Student: The target is a cyclic nucleotide-binding domain-containing protein from Betaproteobacteria.

Target sequence: MNFSEERLPARLPIRNSELGRYLSDMDCEALVTVMNVRDLADGEVLVEEGDTDSTLFFLVEGCLEVIARTDGRRRVVNTMKPGDSAGIRSFVERTPRQVRLRAKGPTTVYAIRPDDFELLLETHPRQAYSFMRGLFRMLNINLERMHRKLFKLSRPAGRR

Starting minibinder: MDEDIKKEVESLRLLASLRVNNMEALLKMALKKKKSSGGDDDTADEIVILLLQLDADVSVPEER

Structure prediction before any mutation:
């Protein structure tokens, strides 16, 4: 029995996450009932580039390196800290992963698959709504950041 | 009651899907620009790296 009953998710890490900013305590309590815990050793790969898995992950302890291939080389392009999430796009739209996620040191994530969300929707529909609304707000913030970055990078400096 | 909430969740899912499609379109445009630049455009490289970071949904430092 290597599934989640050795350790159960707790609501506080979700409450303190970026998504948790949009959730009540009751929302977090319901959400953790459909999540699973994954513990990673140093150097273990959680997500590989090209994977079609649609699991949404929440980093609750440790560190995940975000690794992307650019110009034929793999490089760390960011690091995730507790409270960060990964995979909202894949969760919503089933798009392939575009980065590798690798643990740096001992790391714990909570996981929710689309099928787990369907269970939440059947058992706690109000909380499922709050969860989905929170994801939508995070996507809006990220899209706005992308537009601002692209606008700044495309503007000529003075005459340029 | 539950049926109404499920319809609202489905509406949110469709709206989220539109946002994801916008993000993917921006990524494709940035990748196409980088490819046509042949590596001469460091700005295109920064755009691609930014979009890949946002694809991971990692918190981004405050903007300027």

Both the structures and the effects on binding are computed, not measured.

Does changing the binder's asparagine 21 to aspartate, methionine 23 to lysine and alanine 56 to methionine improve recognition of the target?

Tutor: No, predicted recognition worsens greatly, and no reliable binding mode emerges. The original Met23 lies against target Arg89, Leu143 and Met146, and Ala56 against target Val66 and Val99. Burying a charge or crowding a small site could be responsible.

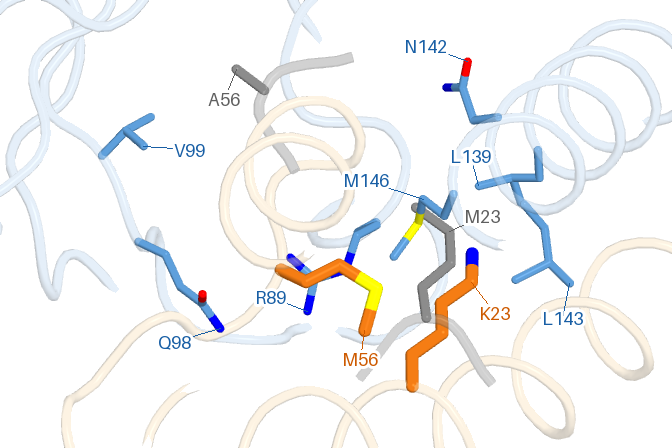
Alanine 56 to methionine and methionine 23 to lysine are overlaid on the earlier pose, with old side chains gray, new ones orange, and target residues including Arg89, Val99 and Met146 blue. Throughout, dashed lines are the polar contacts of just the one model drawn; only those that persist from model to model count as bonds in the text.

Student: Is the mutant with methionine 23 to phenylalanine, leucine 50 to glutamate and leucine 54 to lysine an upgrade or a downgrade?

Tutor: A predicted downgrade. Phe23 keeps methionine's partners, and Glu50 gains a salt bridge to target Lys149. However, Lys54 in the second helix brings a positive charge near target Arg145, which may outweigh that gain.

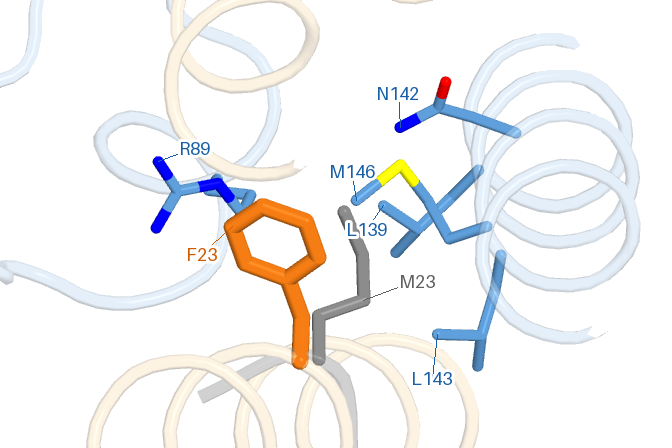
Methionine 23 to phenylalanine is shown with target Arg89, Leu143 and Met146.

Student: Say whether arginine 19 to glutamate, asparagine 21 to tyrosine and lysine 34 to proline together hurt or help.

Tutor: They hurt predicted binding. Glu19 loses arginine's hydrogen bond to target Asn140, Tyr21 finds no lasting partner, and Pro34 gives up a salt bridge to target Asp71. Proline may also disturb the first helix.

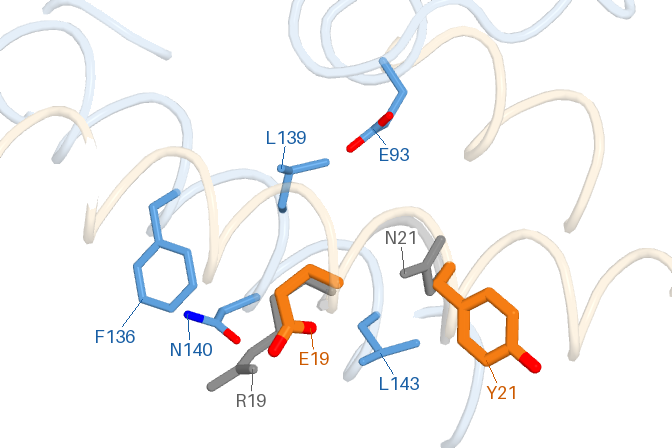
Arginine 19 to glutamate and asparagine 21 to tyrosine appear with target Glu93, Phe136 and Asn140.

Student: Do leucine 12 to tyrosine, arginine 19 to phenylalanine and aspartate 55 to glutamine confer better recognition?

Tutor: No, modelled recognition worsens. Tyr12 retains leucine's neighbours, but Phe19 cannot hydrogen-bond to target Asn140, and Gln55 loses the salt bridge to target Arg89. Either those losses or the bulkier ring at binder position 12 could matter.

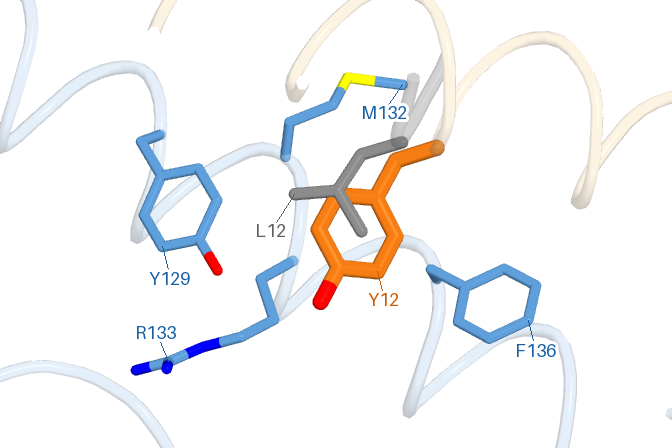
Leucine 12 to tyrosine is shown among target Tyr129, Met132, Arg133 and Phe136.

Student: Is combining isoleucine 5 to histidine, aspartate 55 to leucine and glutamate 63 to aspartate an upgrade or a downgrade?

Tutor: A large predicted downgrade, with no dependable placement of the binder. In the incumbent, still the starting design, Ile5 rests on target Pro125 and Arg126, while Asp55 and Glu63 pair with target Arg89 and Lys149. Disturbing these separate footholds at once may be too much.

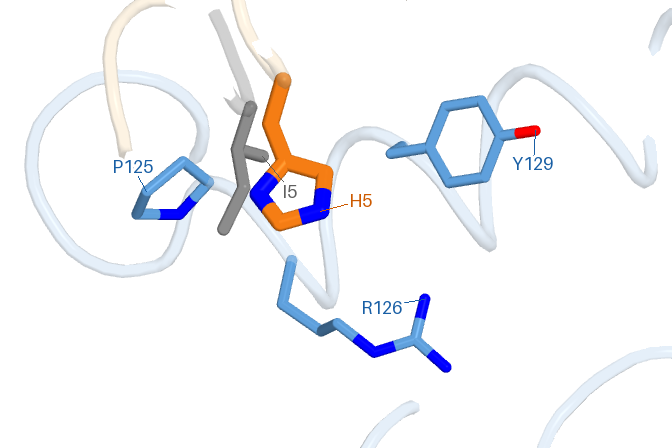
Isoleucine 5 to histidine appears beside target Pro125, Arg126 and Tyr129.

Student: Do lysine 6 to leucine, leucine 12 to lysine and leucine 54 to valine help or hurt?

Tutor: They hurt predicted binding badly, leaving the bound arrangement uncertain. Binder Leu12 normally nestles among target Tyr129, Met132, Arg133 and Phe136, a largely hydrophobic patch that probably resists lysine's charge. Leu6 also cannot keep the salt bridge to target Glu122.

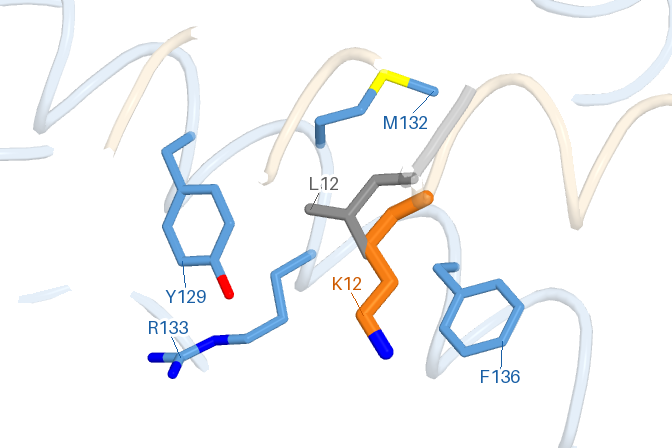
Leucine 12 to lysine is overlaid on the earlier pose beside target Tyr129, Met132, Arg133 and Phe136.

Student: Does recognition improve with isoleucine 5 to arginine, methionine 23 to phenylalanine and aspartate 55 to leucine?

Tutor: No, it is predicted to be far worse, and there is no trustworthy complex to inspect. Judging from the old contacts, Arg5 might repel target Arg126, while Leu55 removes a charge that complements target Arg89.

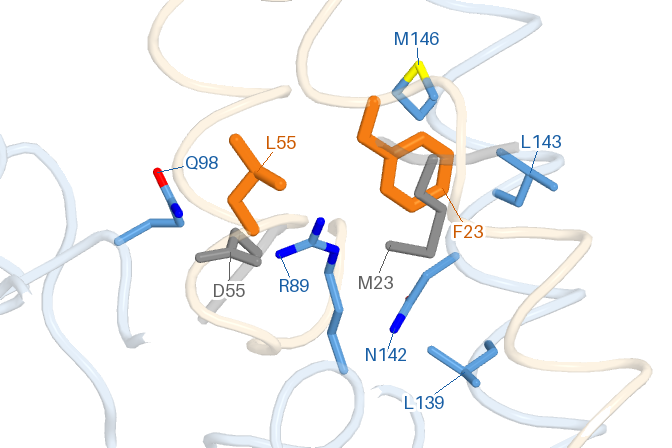
Methionine 23 to phenylalanine and aspartate 55 to leucine appear with target Arg89, Gln98 and Leu143.

Student: Is glutamine 53 to leucine an upgrade or a downgrade?

Tutor: A predicted upgrade, and this mutant becomes the incumbent. In the second helix, Gln53 touches target Val77 and Asn78 and hydrogen-bonds to the Val77 backbone; leucine keeps only the Asn78 contact. The first helix also adjusts, with binder Val9 reaching target Met132. The contacts do not readily explain the gain, though leucine favors helices and may cost less to shield from water.

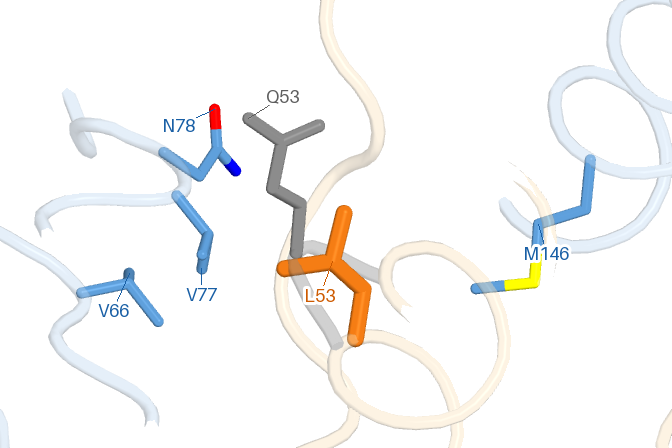
Glutamine 53 to leucine is shown with target Val66, Val77, Asn78 and Met146.

Student: On that background, do arginine 19 to glutamine, leucine 53 to arginine and alanine 56 to arginine hurt or help?

Tutor: They hurt computed binding severely. The binder shifts, and Arg53 only grazes target Asn78. Arg56 bridges to target Asp84 but abandons alanine's contact with target Val99 and its backbone hydrogen bond to target Gly87. Arginine is probably too large for the original site.

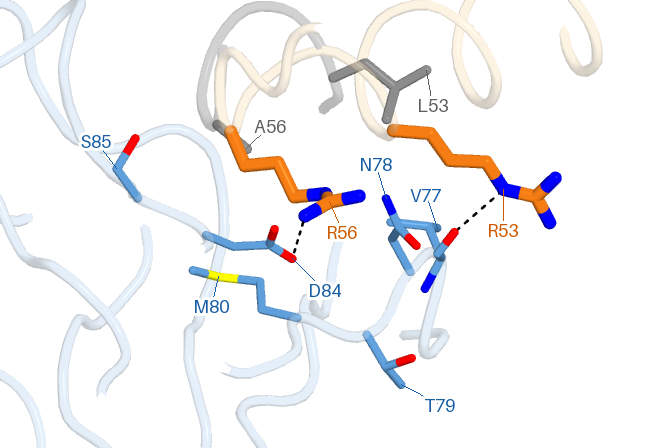
Alanine 56 to arginine and leucine 53 to arginine appear near target Asn78, Met80 and Asp84, with the old binder overlaid on the new pose.

Student: Do isoleucine 5 to lysine, lysine 6 to leucine and glutamate 24 to phenylalanine improve recognition?

Tutor: No, predicted recognition declines. Lys5 trades target Arg126 for Tyr129. Leu6 and Phe24 still touch the target, but the salt bridges to its Glu122 and Arg89 disappear, suggesting that nonpolar contact does not replace charge pairing here.

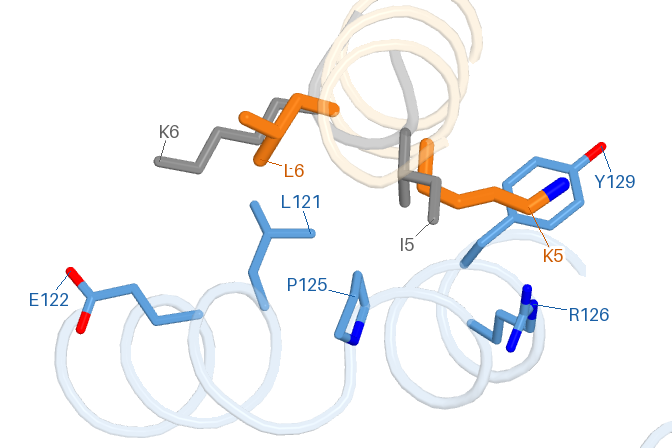
Isoleucine 5 to lysine and lysine 6 to leucine are shown with target Leu121, Glu122 and Arg126.

Student: Is valine 58 to isoleucine a step up or down?

Tutor: Neither; a sideways move in the predictions. Either residue in this binder loop meets target Val66, Met80 and Ala86 and hydrogen-bonds through its backbone to target Asn142. The extra carbon seems to fit without adding much.

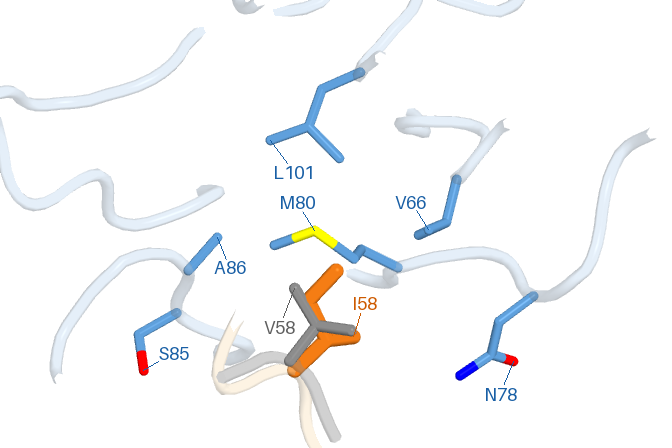
Valine 58 to isoleucine appears beside target Val66, Met80 and Ala86.

Student: Say whether aspartate 55 to methionine hurts or helps.

Tutor: Neither, as modelled, so aspartate stays. Methionine loses the salt bridge but lies against target Arg89 and Gln98, which may compensate. That cautions against blaming the earlier setbacks on this salt bridge alone.

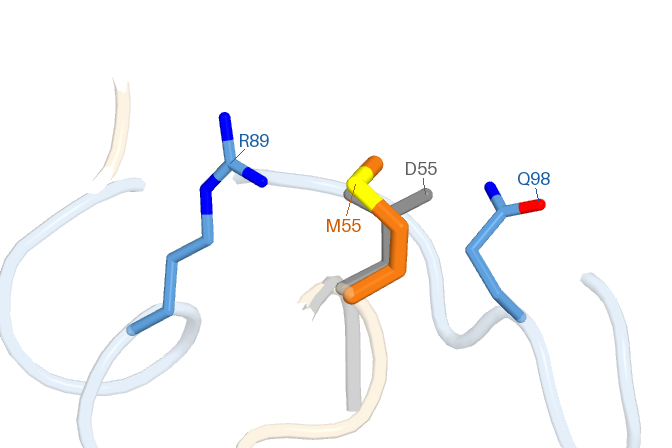
Aspartate 55 to methionine is shown with target Arg89 and Gln98.

Student: Do arginine 19 to asparagine, glutamate 24 to serine and glutamate 63 to aspartate confer improved recognition?

Tutor: No, computed recognition worsens. Asn19 hydrogen-bonds to target Asn140 and the Leu139 backbone. But Ser24 offers target Arg89 a hydrogen bond in place of a salt bridge, and the shorter Asp63 scarcely reaches target Lys149. Weaker charge pairing is a plausible cause.

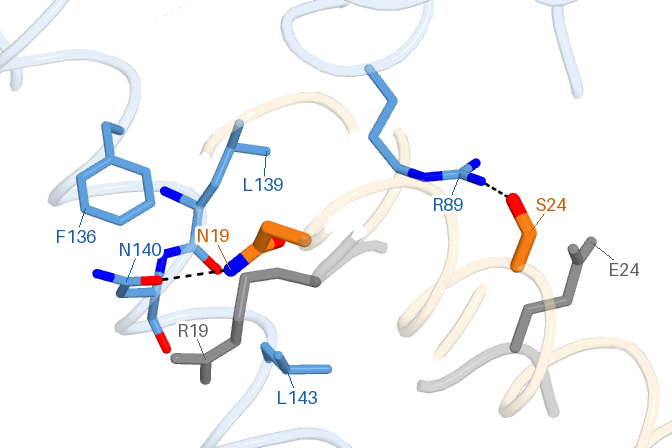
Arginine 19 to asparagine and glutamate 24 to serine appear with target Arg89, Leu139 and Asn140.

Student: Is the mutant with arginine 19 to asparagine, valine 20 to tyrosine and serine 59 to alanine an upgrade or a downgrade?

Tutor: A predicted upgrade, and all three substitutions join Leu53 in the incumbent. Tyr20, in the first helix, keeps valine's contacts with target Arg89 and Leu139 and extends to Ile88 and Leu143. Asn19 exchanges contact with target Phe136 for a hydrogen bond to Asn140, while Ala59 preserves the backbone hydrogen bond to target Asn78. Fuller packing by the ring is an attractive explanation, but no mutant isolates it.

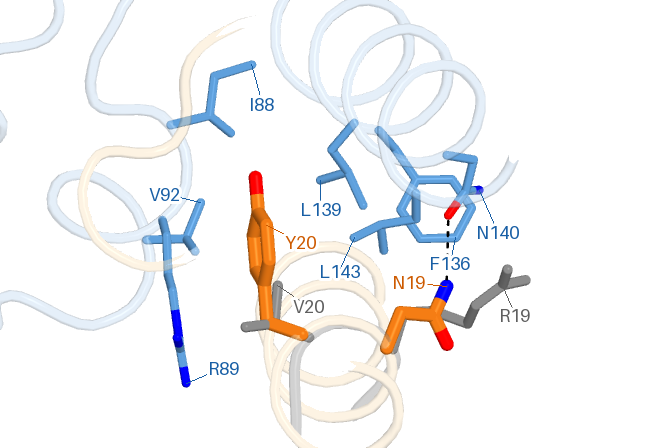
Valine 20 to tyrosine and arginine 19 to asparagine are shown with target Ile88, Arg89, Leu139, Asn140 and Leu143.

Student: Do lysine 6 to proline, alanine 16 to methionine and aspartate 55 to methionine help or hurt?

Tutor: They hurt expected binding. Met16 settles against target Val92, Leu135, Phe136 and Leu139, yet binder Tyr20 loses target Ile88 and Leu143, perhaps through crowding. Salt bridges to target Glu122 and Arg89 also vanish, and proline may weaken the helix.

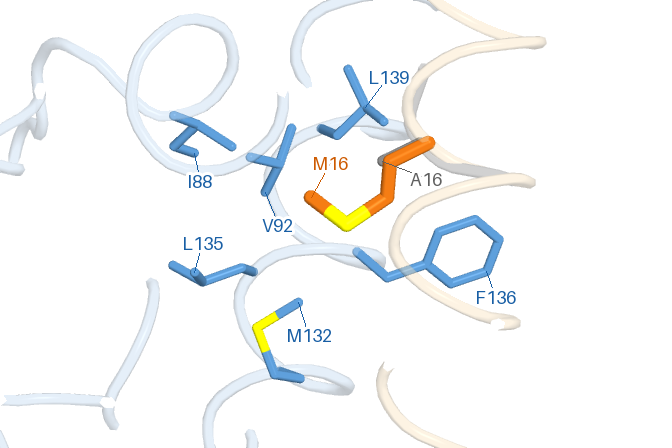
Alanine 16 to methionine appears among target Val92, Leu135, Phe136 and Leu139.

Student: Is recognition improved by methionine 23 to threonine, aspartate 42 to histidine and glutamate 46 to arginine?

Tutor: No, it is predicted to worsen. Thr23 gains a hydrogen bond to target His147 but no longer reaches Met146. Binder position 42 still has no stable contact, and position 46 still touches target Leu153, so losing methionine's long nonpolar side chain is a reasonable suspect.

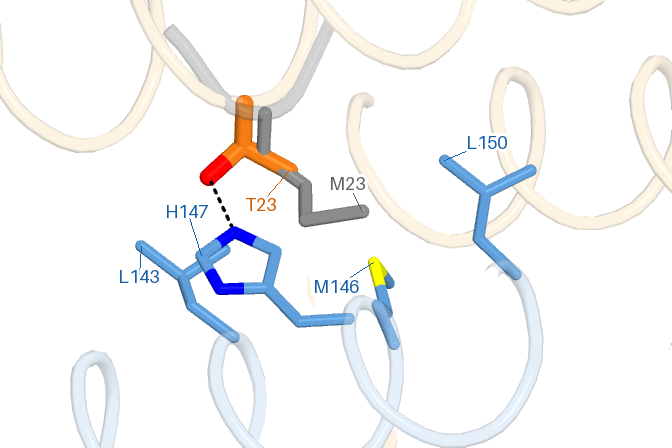
Methionine 23 to threonine is shown with target Leu143, Met146 and His147.

Student: Do asparagine 19 to valine, tyrosine 20 to phenylalanine and leucine 53 to glutamate make an upgrade or a downgrade?

Tutor: A steep downgrade in predicted binding, with the binder repositioned. Val19 loses the hydrogen bond to target Asn140, and Phe20 lacks tyrosine's contact with target Leu143. Glu53 hydrogen-bonds to target Asn78, but its charge may be costly where leucine is favored.

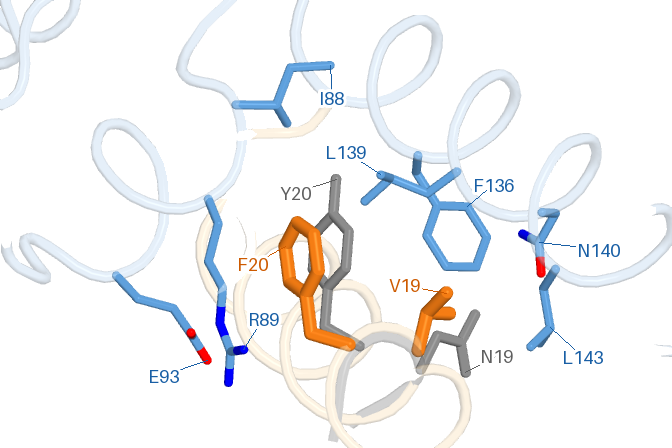
Tyrosine 20 to phenylalanine and asparagine 19 to valine appear with target Ile88, Leu139, Asn140 and Leu143.

Student: Does glutamate 8 to threonine hurt or help?

Tutor: Neither; computed binding is about the same. Both side chains lean on target Tyr129 from the first helix, so the charge seems unimportant. The incumbent keeps glutamate.

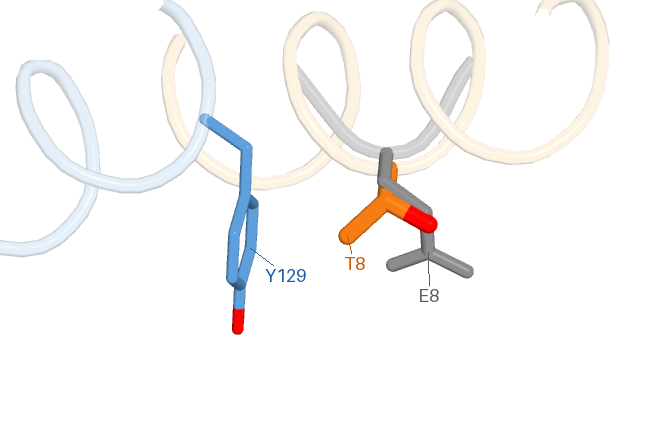
Glutamate 8 to threonine is shown beside target Tyr129.

Student: Does leucine 50 to methionine confer improved recognition?

Tutor: No; predicted recognition is essentially unaffected, and leucine stays. Methionine keeps target Lys149 and adds Met146 and Leu150, but the binder's loop loses contacts with target Asn142 and Arg145. These changes may cancel.

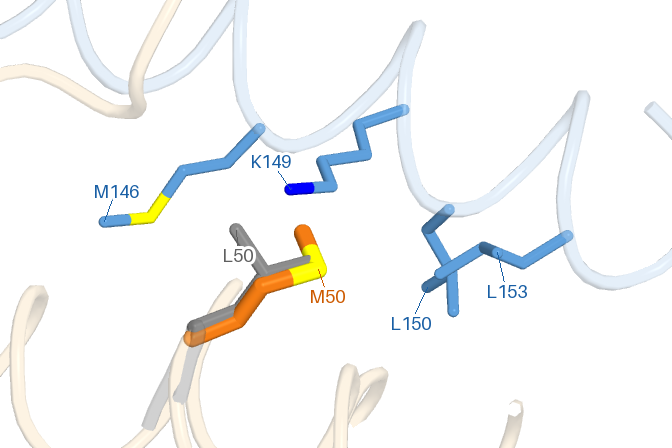
Leucine 50 to methionine appears with target Met146, Lys149 and Leu150.

Student: Which design is best overall?

Tutor: The one carrying arginine 19 to asparagine, valine 20 to tyrosine, glutamine 53 to leucine and serine 59 to alanine. It is predicted to bind far better than the start, with a confidently modelled interface.

Its sequence: MDEDIKKEVESLRLLASLNYNNMEALLKMALKKKKSSGGDDDTADEIVILLLLLDADVAVPEER

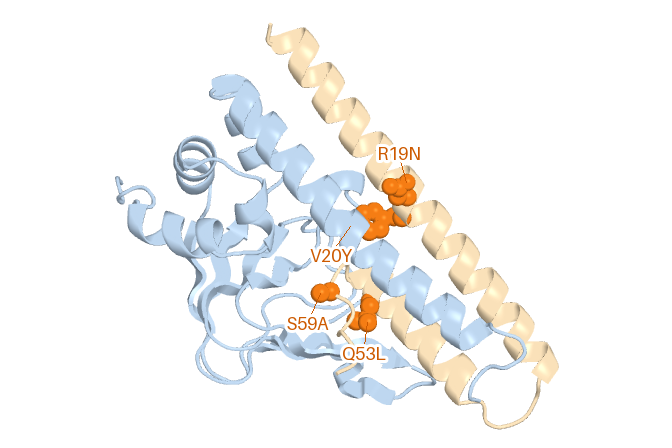
The final complex shows the target in pale blue and the binder in pale orange, with side chains that differ from the start as orange spheres.

Student: What does this target want from a binder?

Tutor: The predictions favor a largely hydrophobic face on the first helix. Binder Ile5, Val9 and Leu12 cover the target surface around Pro125, Tyr129, Met132 and Phe136, while the long Met23 reaches target Leu143 and Met146. Between them, the favored combination is aromatic Tyr20, spanning target Ile88 to Leu143, beside Asn19 hydrogen-bonding to target Asn140.

On the second helix, the clearest evidence supports leucine at position 53. A small residue appears to suit position 56, whose backbone meets target Gly87, and either valine or isoleucine serves at loop position 58. The predictions also favor keeping complementary charges: binder Lys6, Glu24 and Glu63 opposite target Glu122, Arg89 and Lys149, respectively. Binder positions 8, 50 and 55 allow some latitude.

They disfavor mutants that put charge at binder positions 5, 12, 23, 53 or 54, bulk at 16 or 56, or proline in the first helix. Those warnings come from combined substitutions, so each is an inference, and an added contact alone does not ensure better predicted binding.